Mutating a nanobody against a Rhodobacterales Lon protease

The target, ATP-dependent Lon protease from Rhodobacterales (possibly a single domain of it): MKLSPIDRAWFDKVLRAIAAAEAGPSEADLAQAPVLSDWKAAISPGGHMMLWGEVTDHPLLGNASIHTSQLIAIDPESGWARTASRWYRLGRSIDALEAELAESMNGKAKLAGSVQFALPGFANIDDPELLQKLLATYIARVREIDAADCSASTEEE

The starting binder, a nanobody of 117 residues: EVQLVESGGGLVQTGGSLRLSCTASGSMSIFAILGWYRQVPGTQYELVAGINRFGATKYEDSVKGRFTISRDNAKNTLYLQMNSLKPEDTGMYYCAGFNRSLKDVSWGQGTQVTVSS

Predicted structure:
């Protein structure tokens, strides 16, 4: 299988992000990383896994509402995520915000029967174990395609 | 402090439509969550719909598919489009804005919606 130059460049970027995630972030990586808060993992309309949320100190965007590039790895317990493009420090998740909202309104408003926050056209990924399995599957597929491309290039030498 | 003012309520027949507006006296960007709540006489407040700064939405099950929350940051206005109205939608509708901590909330004065048979 041969990749176009544009596809090759994307795969190289993703492979670098995979290697970074496997090594884990350094203190310097996290010190430079923007903070993503009120975040949720989701599948975009294009079928890519990503985070949506509120970013602060983004090097290009400042403070904004965003959805990230392709998610590569996430470790909520350690408080970081890696996308194809960069590290993020993780603040409060949207699930935690929903719980805080429910607590804040306890006894004041009926919240039964409300659905969770969702970005139109996106499918939230609620199960952390499913998320990790999907990420592992994506990484395995990237490596399979990379290996096939490299074999084709070697045969042409 | 940011004040919220609702408008657009009124009397409408079953199956009709109304669009509620909530205008802020300052930037709505200070709110992490904006929402519409309603109070049916003799009951607690009920969350109708919410929207965060990114545009992610949530709806009470009985209104999903009939109501649409949206915001226009340039006009500092939150909207609730209410279609296929039913008598059980009757109540006082309030706009609410929650800061990031969710402990400070701004409420509007409310606008009455009455749906007749």
């Amino acid at each position: 299988m041969k990749l176009s130059p544009i596809d090759r460049a994307w795969f190289d970027k993703v492979l670098r992000a995979i290697a970074a995630a496997e090594a884990g972030p350094s203190e310097a990586d996290l010190a430079q990383a923007p903070v993503l808060s009120d975040w949720k993992a989701a599948i975009s309309p294009g079928g890519h896994m990503m985070l949506w949320g509120e970013v602060t100190d983004h090097p290009l965007l400042g403070n904004a509402s965003i959805h990230t590039s392709q998610l590569i790895a996430i470790d909520p317990e350690s408080g970081w995520a890696r996308t194809a493009s960069r590290w993020y420090r993780l603040g409060r998740s949207i699930d935690a915000l929903e719980a805080e909202l429910a607590e804040s309104m306890n006894g004041k408003a009926k919240l039964a029967g409300s659905v969770q926050f969702a970005l139109p056209g996106f499918a939230n990924i609620d199960d952390p174990e499913l998320l990790q399995k999907l990420l592992a599957t994506y990484i395995a597929r990237v490596r399979e395609i990379d290996a096939a491309d490299c074999s084709a290039s070697t045969e042409e030498e | 402090e940011v004040q919220l003012v609702e408008s657009g309520g009124g009397l409408v027949q079953t199956g009709g439509s109304l669009r509620l507006s909530c205008t802020a006296s300052g930037s709505m960007s200070i709110f992490a969550i904006l929402g519409w709540y309603r109070q049916v006489p003799g009951t607690q407040y009920e969350l109708v719909a919410g929207i965060n700064r990114f545009g992610a939405t949530k709806y009470e099950d009985s209104v999903k598919g009939r109501f649409t929350i949206s915001r226009d940051n340039a006009k500092n206005t939150l909207y609730l489009q209410m279609n296929s109205l039913k008598p059980e939608d009757t109540g006082m509708y309030y706009c609410a804005g929650f800061n990031r901590s969710l402990k400070d909330v701004s409420w509007g004065q409310g606008t009455q919606v009455t749906v007749s048979s």

The site on the target comprised a helical stretch from Ile94 to Met105, strands carrying Trp52, Glu54 and Ser65, and loops, chiefly the one from Gly107 to Pro120. Residues are numbered sequentially along each chain, not by an antibody scheme. All structures and binding effects described here were computed, not measured. Each step was compared with the baseline, the best design up to that point.

Step 1. When it came to Ile33 to Phe, predicted binding got much worse. Ile33, in the binder's CDR1, had rested against the target's Leu97 and Phe117. With Phe, the complex could not be modelled reliably, so the new contacts are unknown. The ring may have been too bulky for this hydrophobic spot.

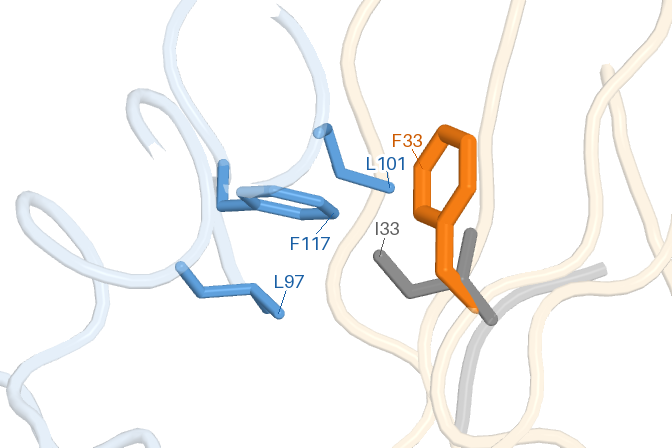
Ile33 to Phe near Leu97, Leu101 and Phe117, with the old side chain in gray, the new one in orange and target residues in blue. Each close-up shows one of several predicted models, with close polar atoms joined by dashes; the description keeps to bonds found in a majority of the models.

Step 2. For predicted binding, Ile33 to Gln was strongly detrimental. Again no trustworthy pose emerged. A polar amide is a poor partner for the target's Leu97 and Phe117, which suggested that greasiness mattered here along with shape.

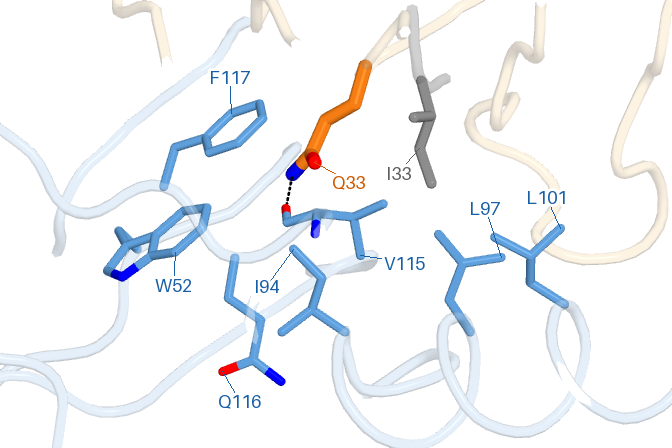
Ile33 to Gln among target residues including Ile94, Leu97, Leu101 and Phe117.

Step 3. For the Gly50 to Pro variant, modelled binding deteriorated. Gly50, in the binder's CDR2, had only grazed the target's Phe117, and the variant's placement was uncertain. Proline restricts the backbone and removes an amide hydrogen, so it may have disturbed the nanobody's own strand.

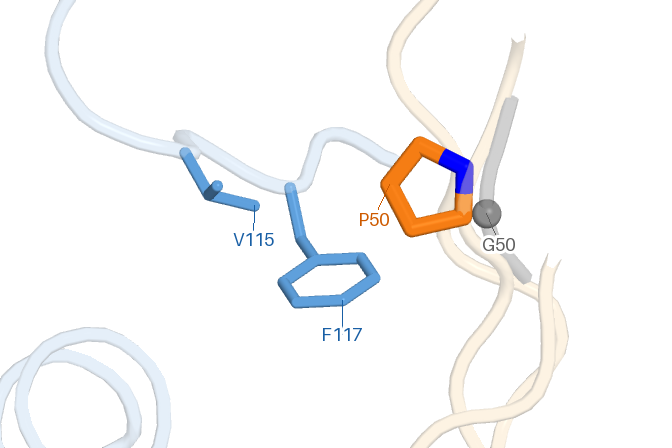
Gly50 to Pro beside the target's Val115 and Phe117.

Step 4. Binding was computed for Ile33 to Pro, which hurt it badly. No dependable binding mode was found. Proline is nonpolar, but its short ring probably could not reach the target's Leu97 and Phe117 as isoleucine had, and it may also have strained CDR1.

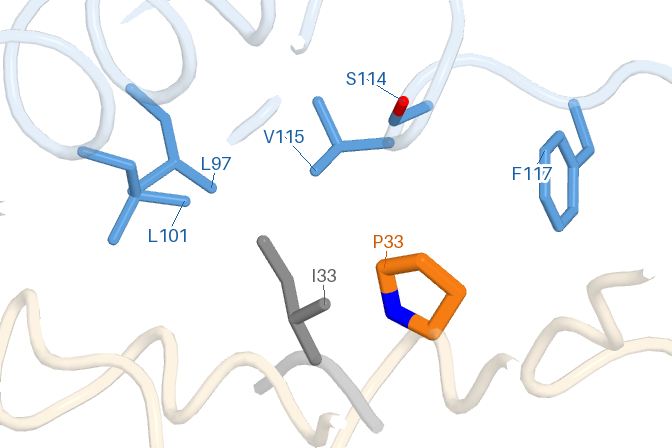
Ile33 to Pro with target residues including Leu97, Leu101 and Phe117.

Step 5. With Ala56 to Leu, predicted binding got far worse. This CDR2 alanine had nestled among the target's Trp52, Phe117, Ala118 and Leu119, and the variant could not be positioned with confidence. A methyl group probably filled the available space already. The starting design remained the baseline.

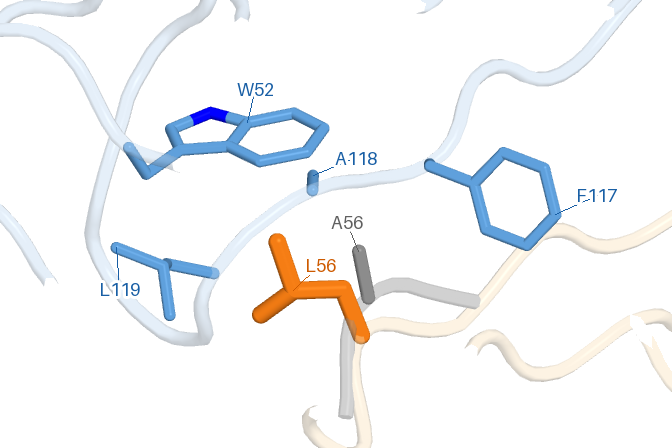
Ala56 to Leu amid the target's Trp52, Phe117, Ala118 and Leu119.

Step 6. For modelled binding, Phe54 to Thr was beneficial. In CDR2, the phenyl ring had spread over the target's Trp52, Ser65, Ile66, His67 and Leu119. Threonine kept Trp52 and Ser65, added Gly53, and hydrogen-bonded to the target's Glu54 through both side chain and backbone. A small polar residue apparently suited these partly polar strands. Elsewhere, the binder's Ile33 reached the target's Leu101 and the binder's Gln44 met Lys108 and Ala109, while the binder's Glu46 left Lys110. This variant became the baseline.

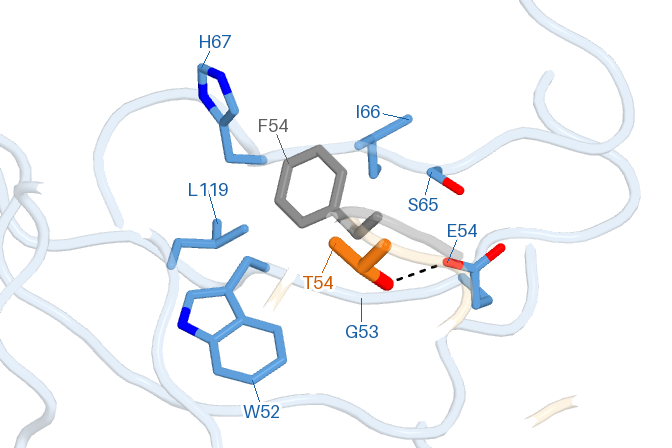
Phe54 to Thr against target residues including Trp52, Gly53, Glu54 and Ser65.

Step 7. For the Leu102 to Phe variant, predicted binding declined. This CDR3 leucine had lain on Leu97, Glu100 and Leu101 of the target helix, with a backbone hydrogen bond to Ser104. Phenylalanine touched the same residues but lost that bond, perhaps because the ring displaced the loop. A new salt bridge between the binder's Arg100 and the target's Asp38 did not compensate.

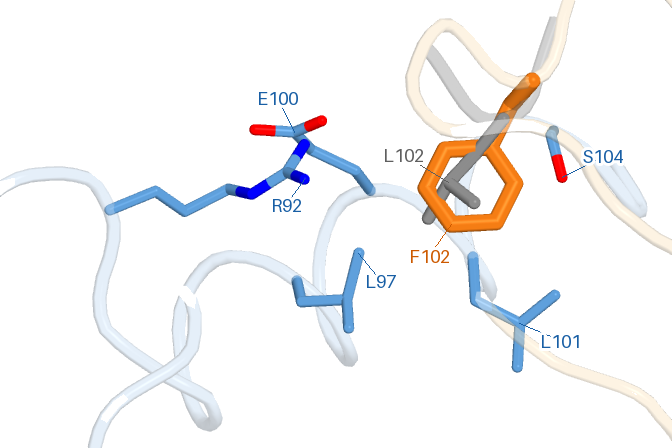
Leu102 to Phe along the target's Leu97, Glu100, Leu101 and Ser104.

Step 8. Binding was modelled for Tyr59 to Arg, which neither helped nor hurt. Both residues at this CDR2 position made a backbone-to-backbone hydrogen bond with the target's Val115. Such a bond does not involve the side chain, which probably explained the tolerance. The baseline kept Tyr59.

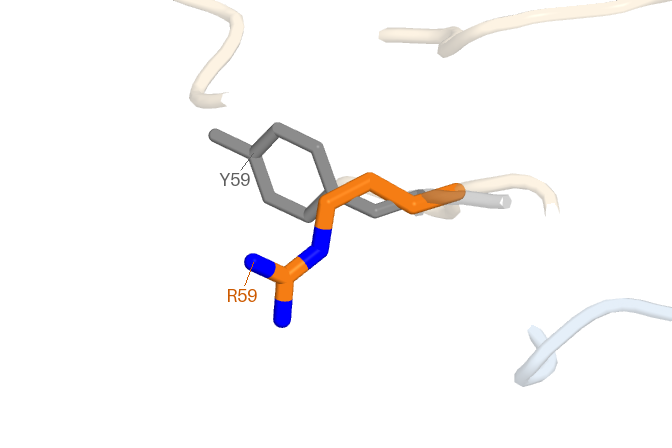
Tyr59 to Arg, with no target residue close enough to be drawn.

Step 9. When it came to Gly50 to Tyr, predicted binding stayed about where it was. Where glycine had hardly met the target, tyrosine packed against its Leu101 and Phe117. However, the binder's Ile33 lost Leu101, and the binder's Gln44 lost a hydrogen bond to the target's Gly107. Gains and losses may have cancelled, and the mutation was not kept. The tolerated ring also suggested that proline's problem had been backbone geometry rather than size.

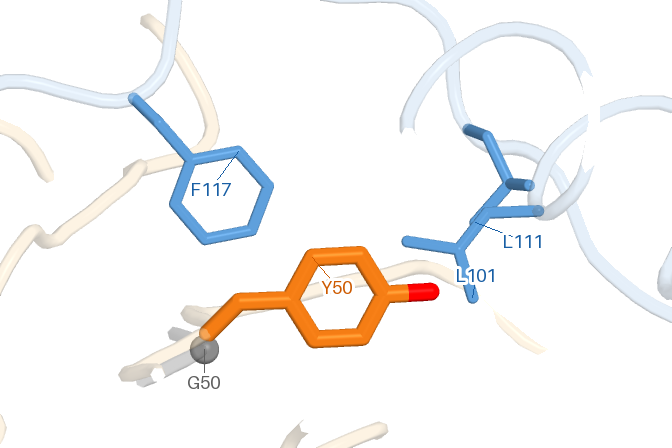
Gly50 to Tyr near the target's Leu101, Leu111 and Phe117.

Step 10. For computed binding, Tyr59 to Ser was neutral. Serine lost the backbone bond to the target's Val115 and merely brushed it, but the binder's neighbouring Lys58 gained a hydrogen bond to the same residue's backbone. With aromatic, charged and small side chains performing alike, position 59 seemed to ask little of its side chain. The baseline was unchanged.

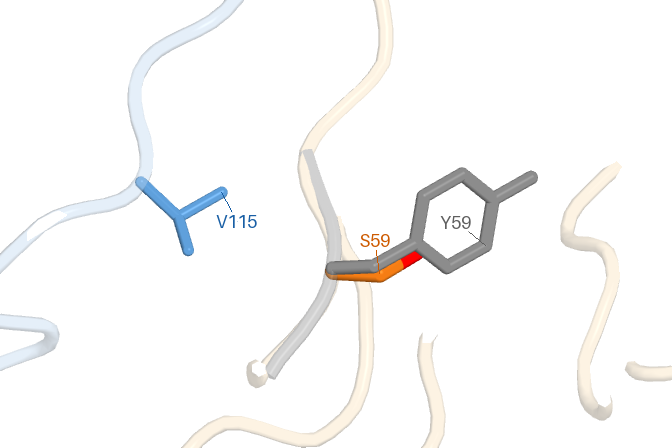
Tyr59 to Ser next to the target's Val115.

Step 11. For the Thr54 to Lys variant, predicted binding deteriorated sharply. Lysine gave up threonine's contacts with the target's Trp52, Gly53 and Glu54. It lay instead on Ser65, Ile66 and Leu119 and hydrogen-bonded to His67, much the same patch that phenylalanine had covered. Despite its positive charge, it formed no salt bridge with Glu54. Both larger residues had fared worse than threonine, suggesting that this turn needed a compact side chain.

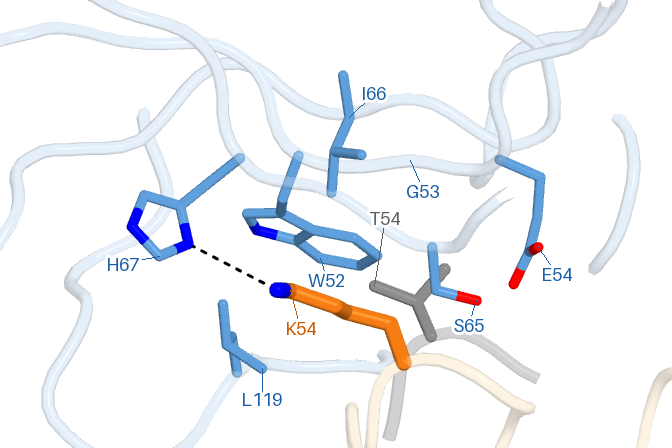
Thr54 to Lys with target residues including Glu54, Ser65, Ile66, His67 and Leu119.

Step 12. Binding was predicted for Asn52 to Tyr, which hurt it. This CDR2 asparagine had made only glancing contact with the target's Trp52, Ile94 and Phe117. Tyrosine packed against the target's Asp38, Glu54, Ile94, Leu97 and Phe117 and hydrogen-bonded to Asp38. Meanwhile the binder's Ile33 lost the target's Leu101, and the binder's Gln44 lost Lys108 and Ala109. The large ring may have gained its contacts by wedging the partners apart elsewhere.

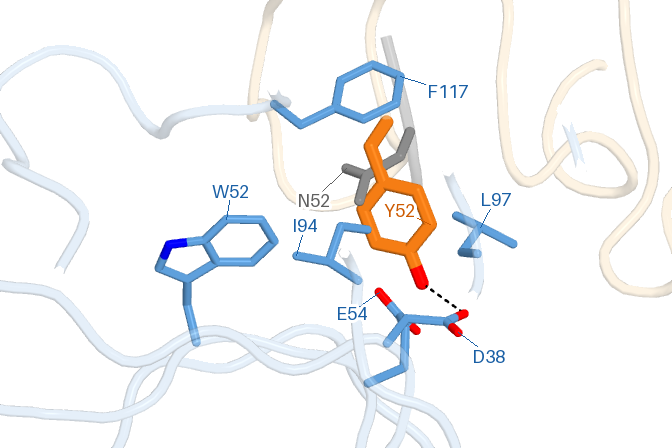
Asn52 to Tyr among the target's Asp38, Glu54, Ile94, Leu97 and Phe117.

Step 13. With Gly55 to Val, modelled binding got worse. Both residues only skimmed the target's Leu119 and Pro120, so direct contacts did not explain the result. Glycine permits backbone angles that valine resists, and the CDR2 turn may have shifted. Consistent with that, the binder's Arg53 lost its salt bridge to the target's Glu54.

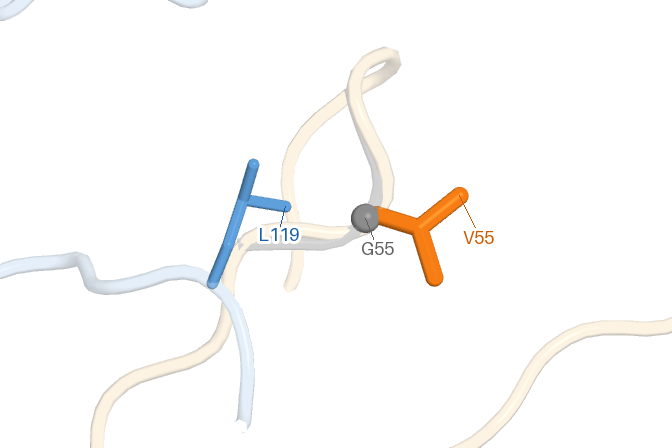
Gly55 to Val near the target's Leu119.

Step 14. For predicted binding, Asn52 to Ser was neutral. Serine kept just a faint contact with the target's Phe117, losing those with Trp52 and Ile94. One small polar residue had replaced another, and presumably neither made much use of the hydrophobic surroundings. The baseline still differed from the start only by Thr54.

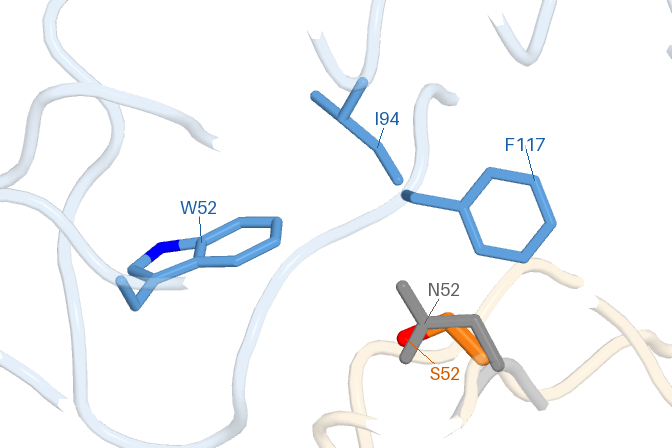
Asn52 to Ser facing the target's Trp52, Ile94 and Phe117.

Step 15. For the Asn52 to Val variant, computed binding improved. Valine packed against the target's Ile94 and Phe117, which asparagine had scarcely reached. The binder's Ala32, Tyr37 and Tyr45 also gained contacts with the target's Leu97, Leu111 and Lys108, respectively. The binder's Ile33 lost Phe117, and the target's Glu54 lost both its salt bridge with Arg53 and its bond to the Thr54 side chain. Hydrophobic packing apparently outweighed these losses, and Val52 joined the baseline.

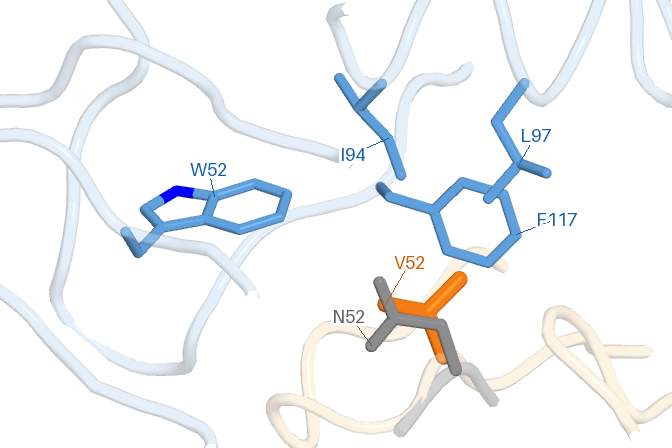
Asn52 to Val with the target's Trp52, Ile94, Leu97 and Phe117.

Step 16. Binding was modelled for Val52 to Leu, which helped further. Leucine retained the target's Ile94 and Phe117 and extended to its Trp52, probably filling the hollow more fully without tyrosine's bulk. The binder's Lys58 gained a hydrogen bond to the backbone of the target's Leu111. The binder's Thr54 lost its remaining bond to the target's Glu54, so threonine's value may have lain more in size than in hydrogen bonding. Leu52 was kept.

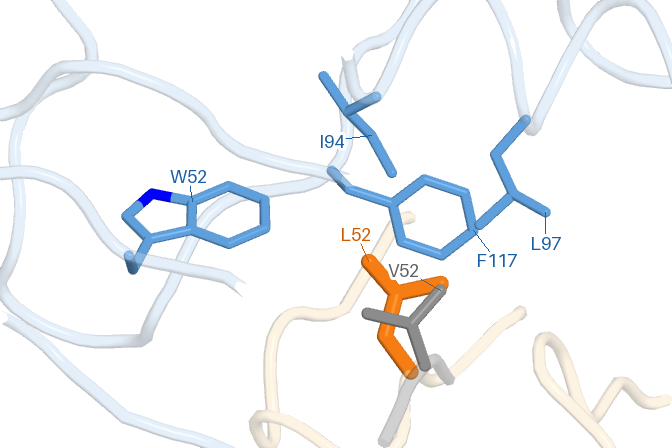
Val52 to Leu with the target's Trp52, Ile94, Leu97 and Phe117.

The best design overall combined Phe54 to Thr with Asn52 to Leu. It was predicted to bind far better than the start, and its interface was modelled with confidence.

Its sequence: EVQLVESGGGLVQTGGSLRLSCTASGSMSIFAILGWYRQVPGTQYELVAGILRTGATKYEDSVKGRFTISRDNAKNTLYLQMNSLKPEDTGMYYCAGFNRSLKDVSWGQGTQVTVSS

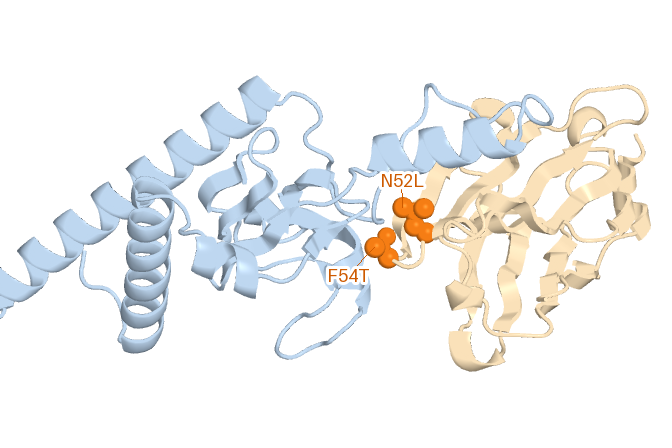
The final complex, with the target in pale blue, the binder in pale orange and the side chains that differ from the start as orange spheres.

The predictions favored closely fitted hydrophobic side chains around the target's Trp52, Ile94, Leu97, Leu101 and Phe117. On the binder, that meant a medium aliphatic residue at 52, with leucine the best tried, isoleucine at 33 and a small alanine at 56. The turn between 52 and 56 did best with compact threonine at 54 and glycine at 55, and leucine was preferred to phenylalanine at 102.

The final model also relied on positions that were never varied. The binder's Tyr45, Leu47 and Thr57 paired their backbones with the target's long loop, Phe98 covered the helix, and Tyr37 and Trp107 met the target's Met105. The binder's Lys58 formed a salt bridge with the target's Glu98, and its Arg100 did so with Asp38 and Glu100.

Position 59 tolerated varied side chains, and position 50 accepted tyrosine without gain. The predictions argued against proline at 33 or 50, glutamine or phenylalanine at 33, tyrosine at 52, and the larger residues tried at 54, 55 and 56. They favored a side chain that fitted its space over one that simply touched more of the target.